# Reshaping a minibinder for the small subunit of nitrite reductase

The target was the small subunit of NAD(P)H nitrite reductase, an enzyme that reduces nitrite to ammonium.

Target sequence: MLEDVCSLEELAEGRPTVVKLKGREIAIIRWRDEVHAVRNICPHQTQSFSCANVRPNFTAGHVGGLAVDVADPVMVCPVHTWSFHLKTGRCTVDESLRIRRYETVVQDGRLLIDVSS

Starting 94-residue minibinder: GEESLEDILKGLKDPDKEAKKYIRKILKLYRELQRMKKNKKSDPKELRRLEKKAARILNKLWNSQGGIDHDVLMKIFEFIVERLNKILKKIKKQ

In silico complex, binder last:
């Protein structure tokens, strides 16, 4: 079931916004044309993501050189070095670790989240 | 104008100890690339290693820049990537 959460205008680019929805804290990250929703608990010590940094992913390009992958945003735990791909929830250094992601829908400038997804 | 990598990196505001560490590392890497270009060294394996190292340093440098506006950080890092890619392309053409 999709829950109406907030307007897109309330979301800062690249900064987590924490909301409580159906008894869960959810961190919401607006990134370019996408919105990501994750459980607001870092797996390490139950830290909130409210102060997390979000960055693109810098990599060595497939044909050489440096690439900046703006389509692969990474959220960095504010207290520890753990970081997570927002599109998959997977930890960047241990793909067996991941954060819980929720499906998001944008309708008429409103963000909807499926907390059962 | 030709803004040096050093000038671009000075655009990072009030770098802390962590930021200064990674600024030094990226400048050292840039100087190594300049030596490879000057000596016409074209070992693809070594160049690939330096490309991967540069990417890791840039990710860590960005992480140290909490508090700077996202759009400002993107512009600065795009300039850094552009400058590094310029010298990388020149080395590959040798």
């Amino acid at each position: 079931m999709l829950e109406d959460v907030c307007s897109l205008e309330e979301l800062a680019e690249g900064r987590p916004t924490v909301v409580k929805l159906k008894g869960r804290e959810i961190a919401i990250i607006r990134w370019r044309d996408e919105v990501h929703a994750v459980r607001n608990i870092c797996p390490h010590q139950t830290q909130s993501f409210s102060c997390a940094n979000v960055r693109p992913n810098f990599t060595a390009g497939h044909v050489g050189g440096l690439a900046v992958d703006v389509a692969d945003p990474v959220m960095v735990c504010p207290v520890h070095t753990w970081s997570f791909h927002l599109k998959t929830g997977r930890c960047t250094v241990d793909e067996s670790l991941r954060i819980r992601r929720y499906e998001t829908v944008v309708q008429d400038g409103r963000l909807l989240i499926d907390v059962s997804s | 104008g030709e803004e040096s990598l050093e000038d671009i990196l000075k655009g990072l505001k009030d770098p802390d100890k962590e930021a200064k560490k990674y600024i030094r590392k990226i400048l050292k890497l840039y100087r190594e690339l300049q030596r490879m270009k000057k000596n016409k060294k074209s070992d693809p394996k070594e160049l690939r290693r330096l490309e991967k190292k540069a990417a890791r340093i840039l990710n860590k440098l960005w992480n140290s820049q909490g508090g700077i506006d996202h759009d400002v950080l993107m512009k600065i890092f795009e300039f850094i990537v552009e400058r590094l890619n310029k010298i990388l392309k020149k080395i590959k053409k040798q």

The site on the target combined strand residues, including Trp31, Arg55 and Phe58, with a glycine-rich loop from Ala60 to Leu66. The binder faced it with its third and fourth helices. All structures and binding outcomes here were computed, and none was measured.

## Ala55→Val

Computed against the starting design, Ala55→Val was positive for binding. On the binder's third helix, alanine had touched only the target's Thr59, whereas valine also reached Phe58 and Ala60. The branched side chain probably filled spare room. This variant became the best design so far.

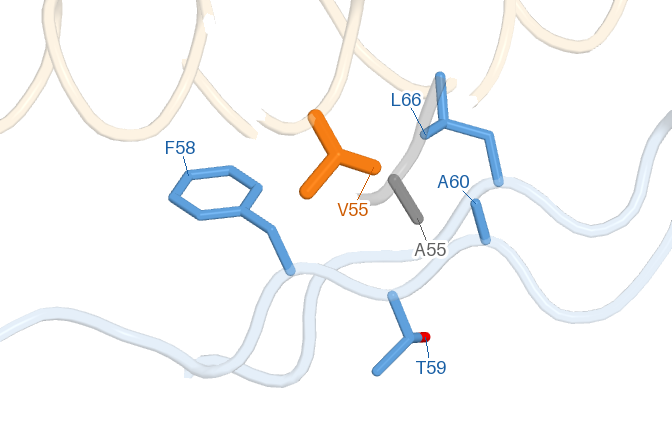
Ala55→Val beside the target's Phe58, Thr59, Ala60 and Leu66, with the old side chain gray, the new one orange and target residues blue. These views use one predicted model apiece and draw its polar contacts as dashes; the text follows the consensus of the predictions, so the two can differ.

## Gly66→Ile

Next came Gly66→Ile, which diminished predicted binding and was dropped. Neither residue made lasting contact with the target from this binder loop, although the binder's Arg48 lost touch with the target's Val63. The loop may have needed glycine's backbone freedom.

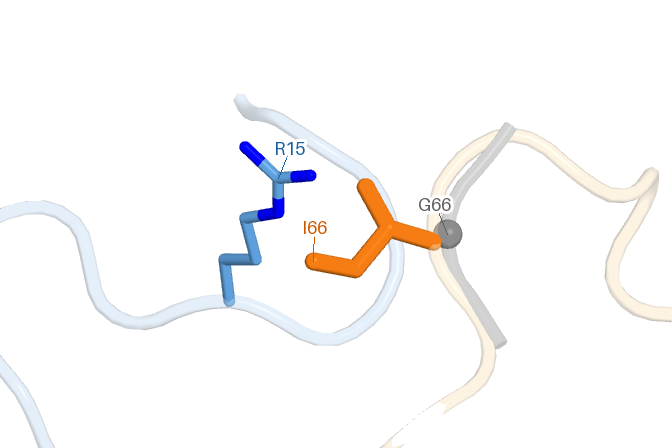
Gly66→Ile with the target's Arg15.

## Met74→Ile

The Met74→Ile form was predicted to perform on a par with the best design so far. From the fourth helix, isoleucine still lay against the target's Trp31 and Val70 but no longer reached Arg32. Either hydrophobic side chain seemed adequate, and methionine stayed.

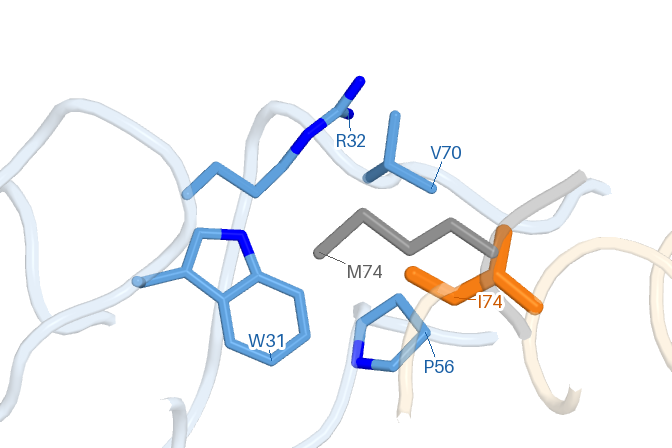
Met74→Ile among the target's Trp31, Arg32, Pro56 and Val70.

## Glu51→Asn

Glu51→Asn was a neutral change in the predictions. On the third helix, glutamate had hydrogen-bonded to the target's backbone at Gly64, Gly65 and Leu66. Asparagine bonded to Ala60, His62 and Gly64 instead, while the binder's Arg48 lost its bonds to the same loop. The exchange apparently came out even, and it was set aside.

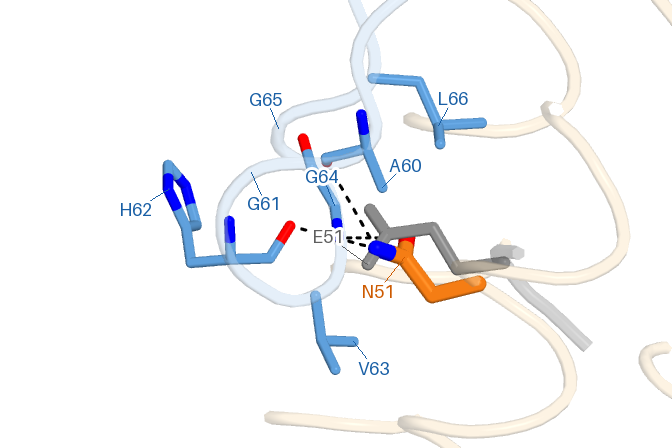
Glu51→Asn at the target loop from Ala60 to Leu66.

## Val81→Ile

The expected effect of Val81→Ile on affinity was detrimental, so valine stayed. Both side chains reached from the fourth helix to the target's Phe58, Leu66, Ala67 and Val68. The unchanged partners offered no explanation, but the extra carbon may have crowded a snug spot, since contacts shifted elsewhere.

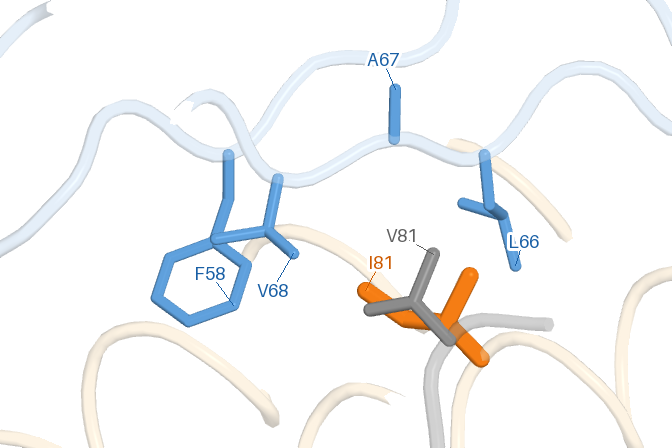
Val81→Ile against the target's Phe58, Leu66, Ala67 and Val68.

## Phe77→Arg

With Phe77→Arg in the binder, predicted affinity fell sharply. Phenylalanine, on the fourth helix, had rested against the target's Phe58, and the variant could not be placed reliably on the target. A charged group was probably a poor substitute in this nonpolar contact. The replacement was discarded.

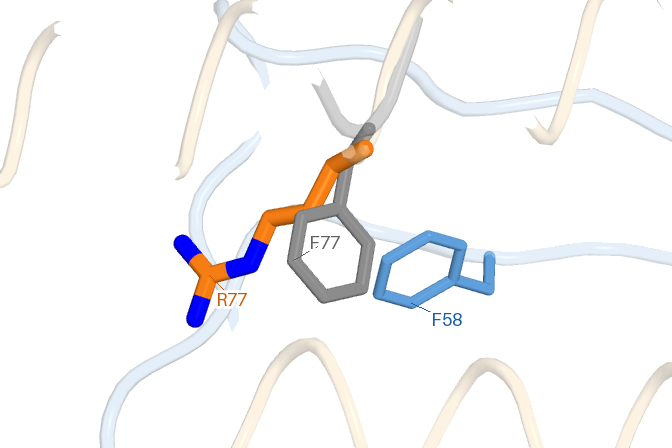
Phe77→Arg near the target's Phe58, with the variant superimposed on the earlier design's pose.

## Glu51→Asn and His70→Val

Together, Glu51→Asn and His70→Val were computed to bind better than the best design so far, and both were carried forward. The binder's Asn51 bonded to the target loop as it had before. On the fourth helix, valine kept histidine's contacts with the target's Glu13 and Trp31 and added Arg32, which also formed a salt bridge with the binder's Asp71.

Because Glu51→Asn alone had been neutral, the gain probably came from the valine or from the combination. His70→Val was never tried alone.

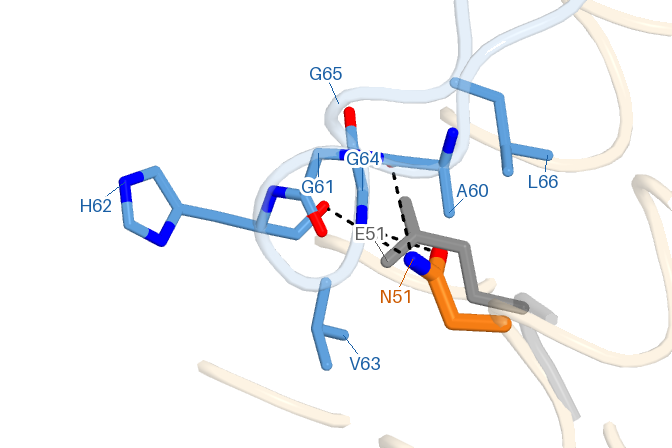
Glu51→Asn, from the paired variant, at the target's Ala60 to Leu66.

## Leu88→Phe

Leu88→Phe left modelled binding unaffected and was not kept. The ring, on the fourth helix, retained leucine's contacts with the target's Val63 and Leu66 but lost Gly64. Extra hydrophobic bulk seemed to add nothing here.

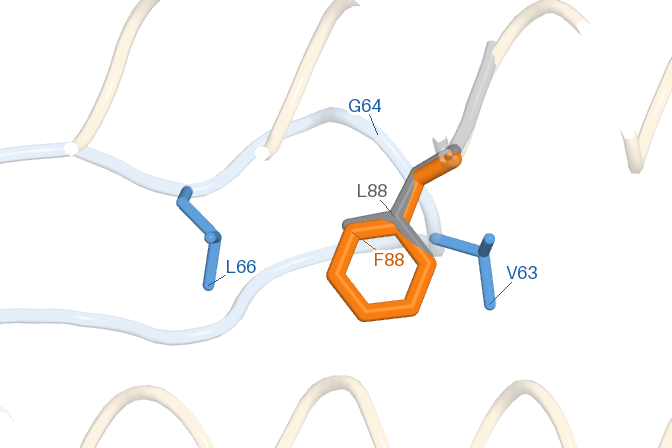
Leu88→Phe beside the target's Val63, Gly64 and Leu66.

## Asn51→Phe and Trp62→Met

The form combining Asn51→Phe and Trp62→Met performed far worse in the predictions than the best design so far, and was dropped. No dependable bound arrangement emerged. Phenylalanine could not supply asparagine's hydrogen bonds to the target loop. Methionine removed a broad third-helix ring that had touched the target's Trp31, Arg55, Pro56 and Phe58 and bonded to its Val54 backbone. Either loss could have been responsible.

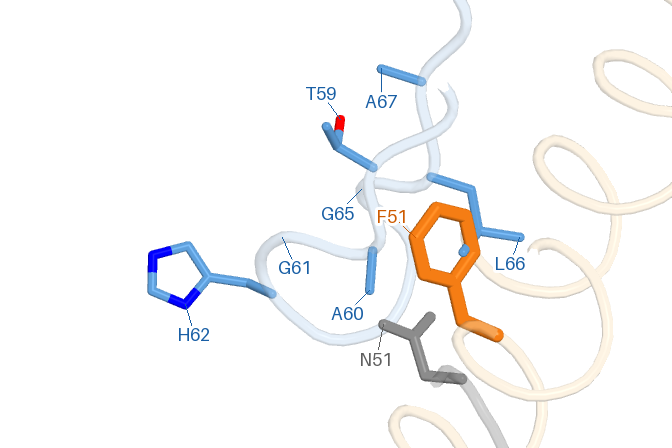
Asn51→Phe, overlaid on the earlier design's pose, with target residues including Ala60, His62 and Leu66.

## Asp69→Gln and Phe77→Ala

Asp69→Gln with Phe77→Ala was a large predicted setback, and neither was kept. Glutamine removed a binder loop charge that had sat close to the target's similarly charged Glu13. Alanine still touched the target's Phe58, though with much less surface to offer, and the salt bridge to the target's Arg32 disappeared. Losing the ring was a plausible cause, given Phe77→Arg, but the pair could not be separated.

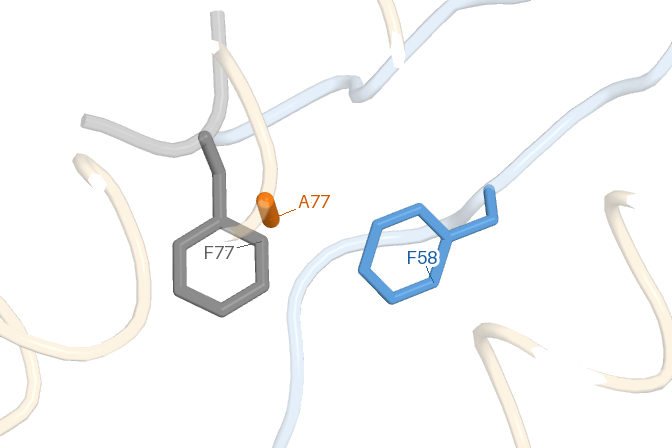
Phe77→Ala next to the target's Phe58.

## Asn63→Tyr

No effect on affinity was expected from Asn63→Tyr. On the third helix, asparagine had touched only the target's Asn53, and tyrosine added packing and a hydrogen bond with Arg55. These additions apparently counted for little, so asparagine stayed.

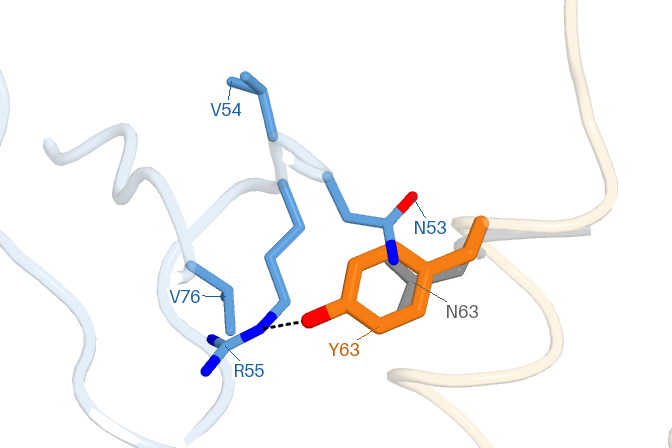
Asn63→Tyr with the target's Asn53, Val54, Arg55 and Val76.

## Val70→Arg and Leu84→Met

When Val70→Arg and Leu84→Met went into the fourth helix, computed affinity dropped steeply, and both were discarded. Arginine kept contact with the target's Glu13 but lost Trp31 and Arg32, while methionine touched the target's Leu66 just as leucine had. A long, positive side chain near Arg32 was the likelier problem, though neither replacement was tried alone.

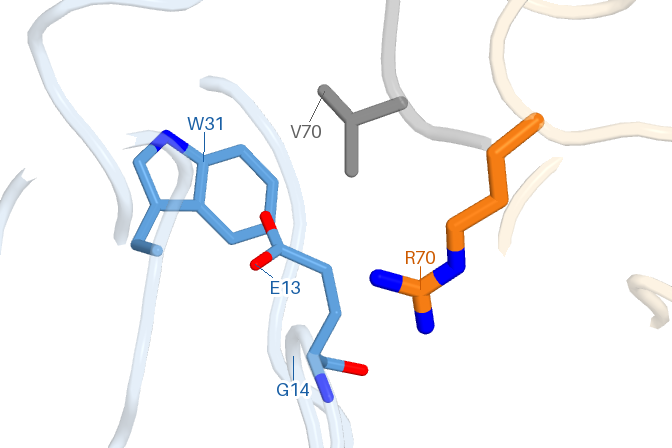
Val70→Arg near the target's Glu13, Gly14 and Trp31, with the old binder superimposed on the new pose.

## Asn63→Gln

Computed against the best design so far, Asn63→Gln was flat for binding and was passed over. Like tyrosine, glutamine touched the target's Asn53 and hydrogen-bonded to Arg55. An uncharged partner for that arginine again seemed to bring no advantage.

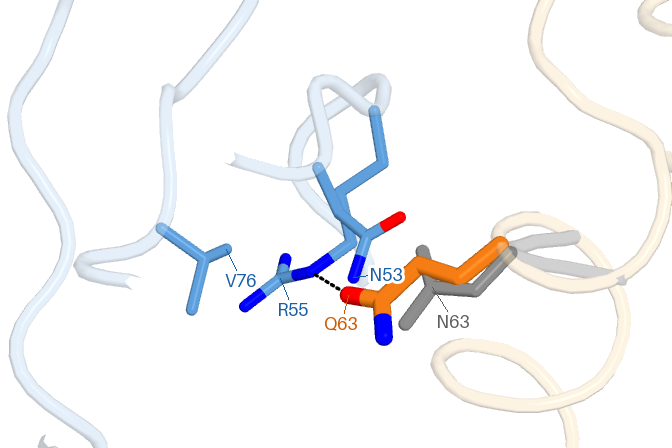
Asn63→Gln with the target's Asn53, Arg55 and Val76.

## Trp62→Tyr

Trp62→Tyr made no clear difference to predicted binding, and tryptophan stayed. Tyrosine still covered the target's Arg55, Pro56 and Phe58, but gave up Trp31 and the bond to the Val54 backbone. The shared aromatic packing therefore looked like the more important part.

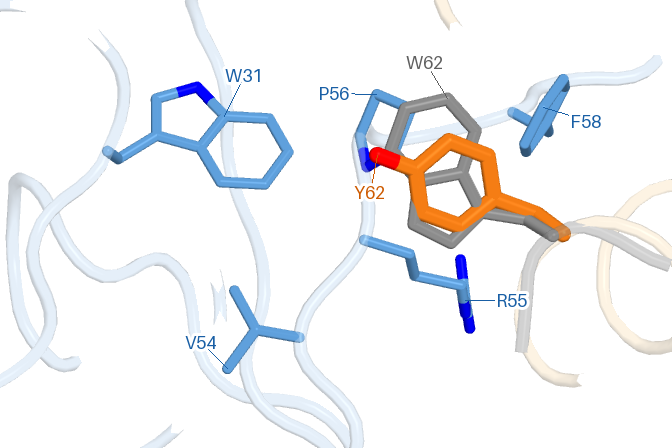
Trp62→Tyr among the target's Trp31, Val54, Arg55, Pro56 and Phe58.

## Asn63→Asp

The Asn63→Asp form was predicted to outperform the best design so far, and took its place. Aspartate hydrogen-bonded to the target's Asn53 and formed a salt bridge with Arg55, which gave up its hydrogen bond to the binder's Asn59. Tyrosine and glutamine had reached the same arginine without benefit, so the negative charge probably made the difference. A new backbone bond from the binder's Val70 to the target's Glu13 explained little, as it had appeared in those variants too.

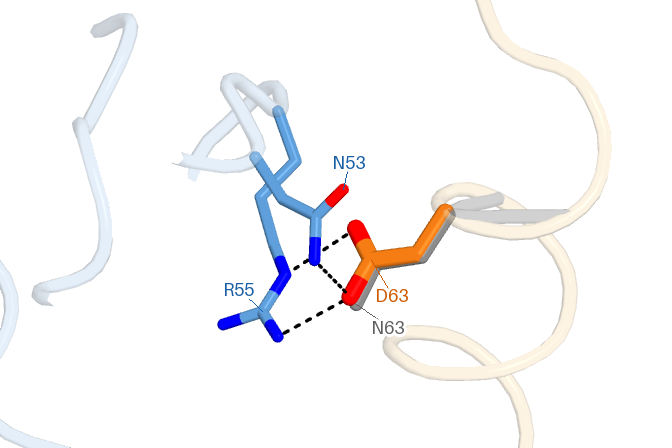
Asn63→Asp facing the target's Asn53 and Arg55.

## Asn85→Phe

Asn85→Phe was a major setback for modelled binding and was dropped. From the fourth helix, asparagine had nestled against the target's Gly64, Gly65 and Leu66, hydrogen-bonding to the Leu66 backbone. The variant had no trustworthy docked structure, perhaps because the ring could neither make that bond nor fit so close to the loop.

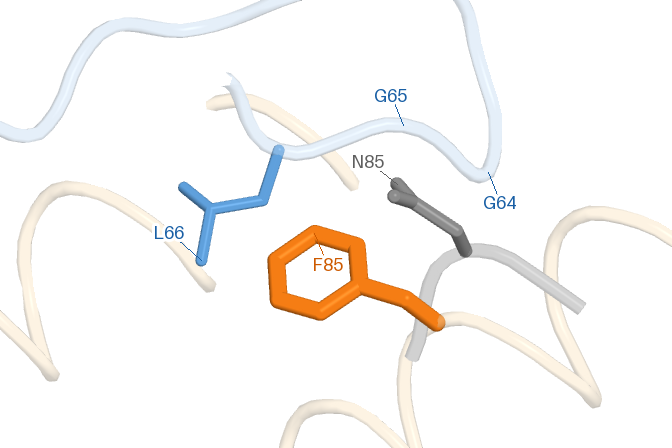
Asn85→Phe at the target's Gly64, Gly65 and Leu66.

## What this target wants from a binder

The best design overall carried Glu51→Asn, Ala55→Val, Asn63→Asp and His70→Val. It was predicted to bind far better than the starting design, with a confidently modelled interface.

Final sequence: GEESLEDILKGLKDPDKEAKKYIRKILKLYRELQRMKKNKKSDPKELRRLNKKAVRILNKLWDSQGGIDVDVLMKIFEFIVERLNKILKKIKKQ

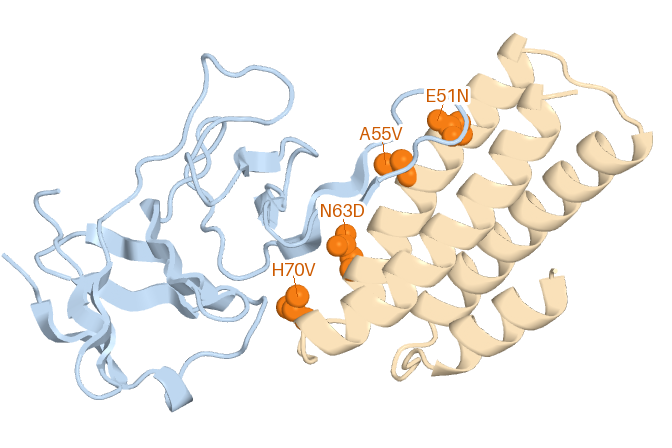
The whole final complex, with the target pale blue, the binder pale orange and the side chains that differ from the start as orange spheres.

The predictions favored nonpolar packing around the target's Phe58, with valine at binder position 55, phenylalanine at 77 and tryptophan or tyrosine at 62. Along the target's glycine-rich loop they favored side chains that hydrogen-bond to the backbone: asparagine or glutamate at binder position 51 and asparagine at 85. Binder positions 74 and 88 each tolerated another hydrophobic residue.

The target's arginines were best met by acidic binder residues, with Asp63 facing Arg55 and Asp71 facing Arg32, the latter alongside a compact valine at binder position 70.

The predictions argued against isoleucine at binder positions 66 and 81, arginine at 77 and phenylalanine at 85. Phenylalanine at 51, methionine at 62, alanine at 77 and arginine at 70 were also suspect, although each was seen only alongside another replacement.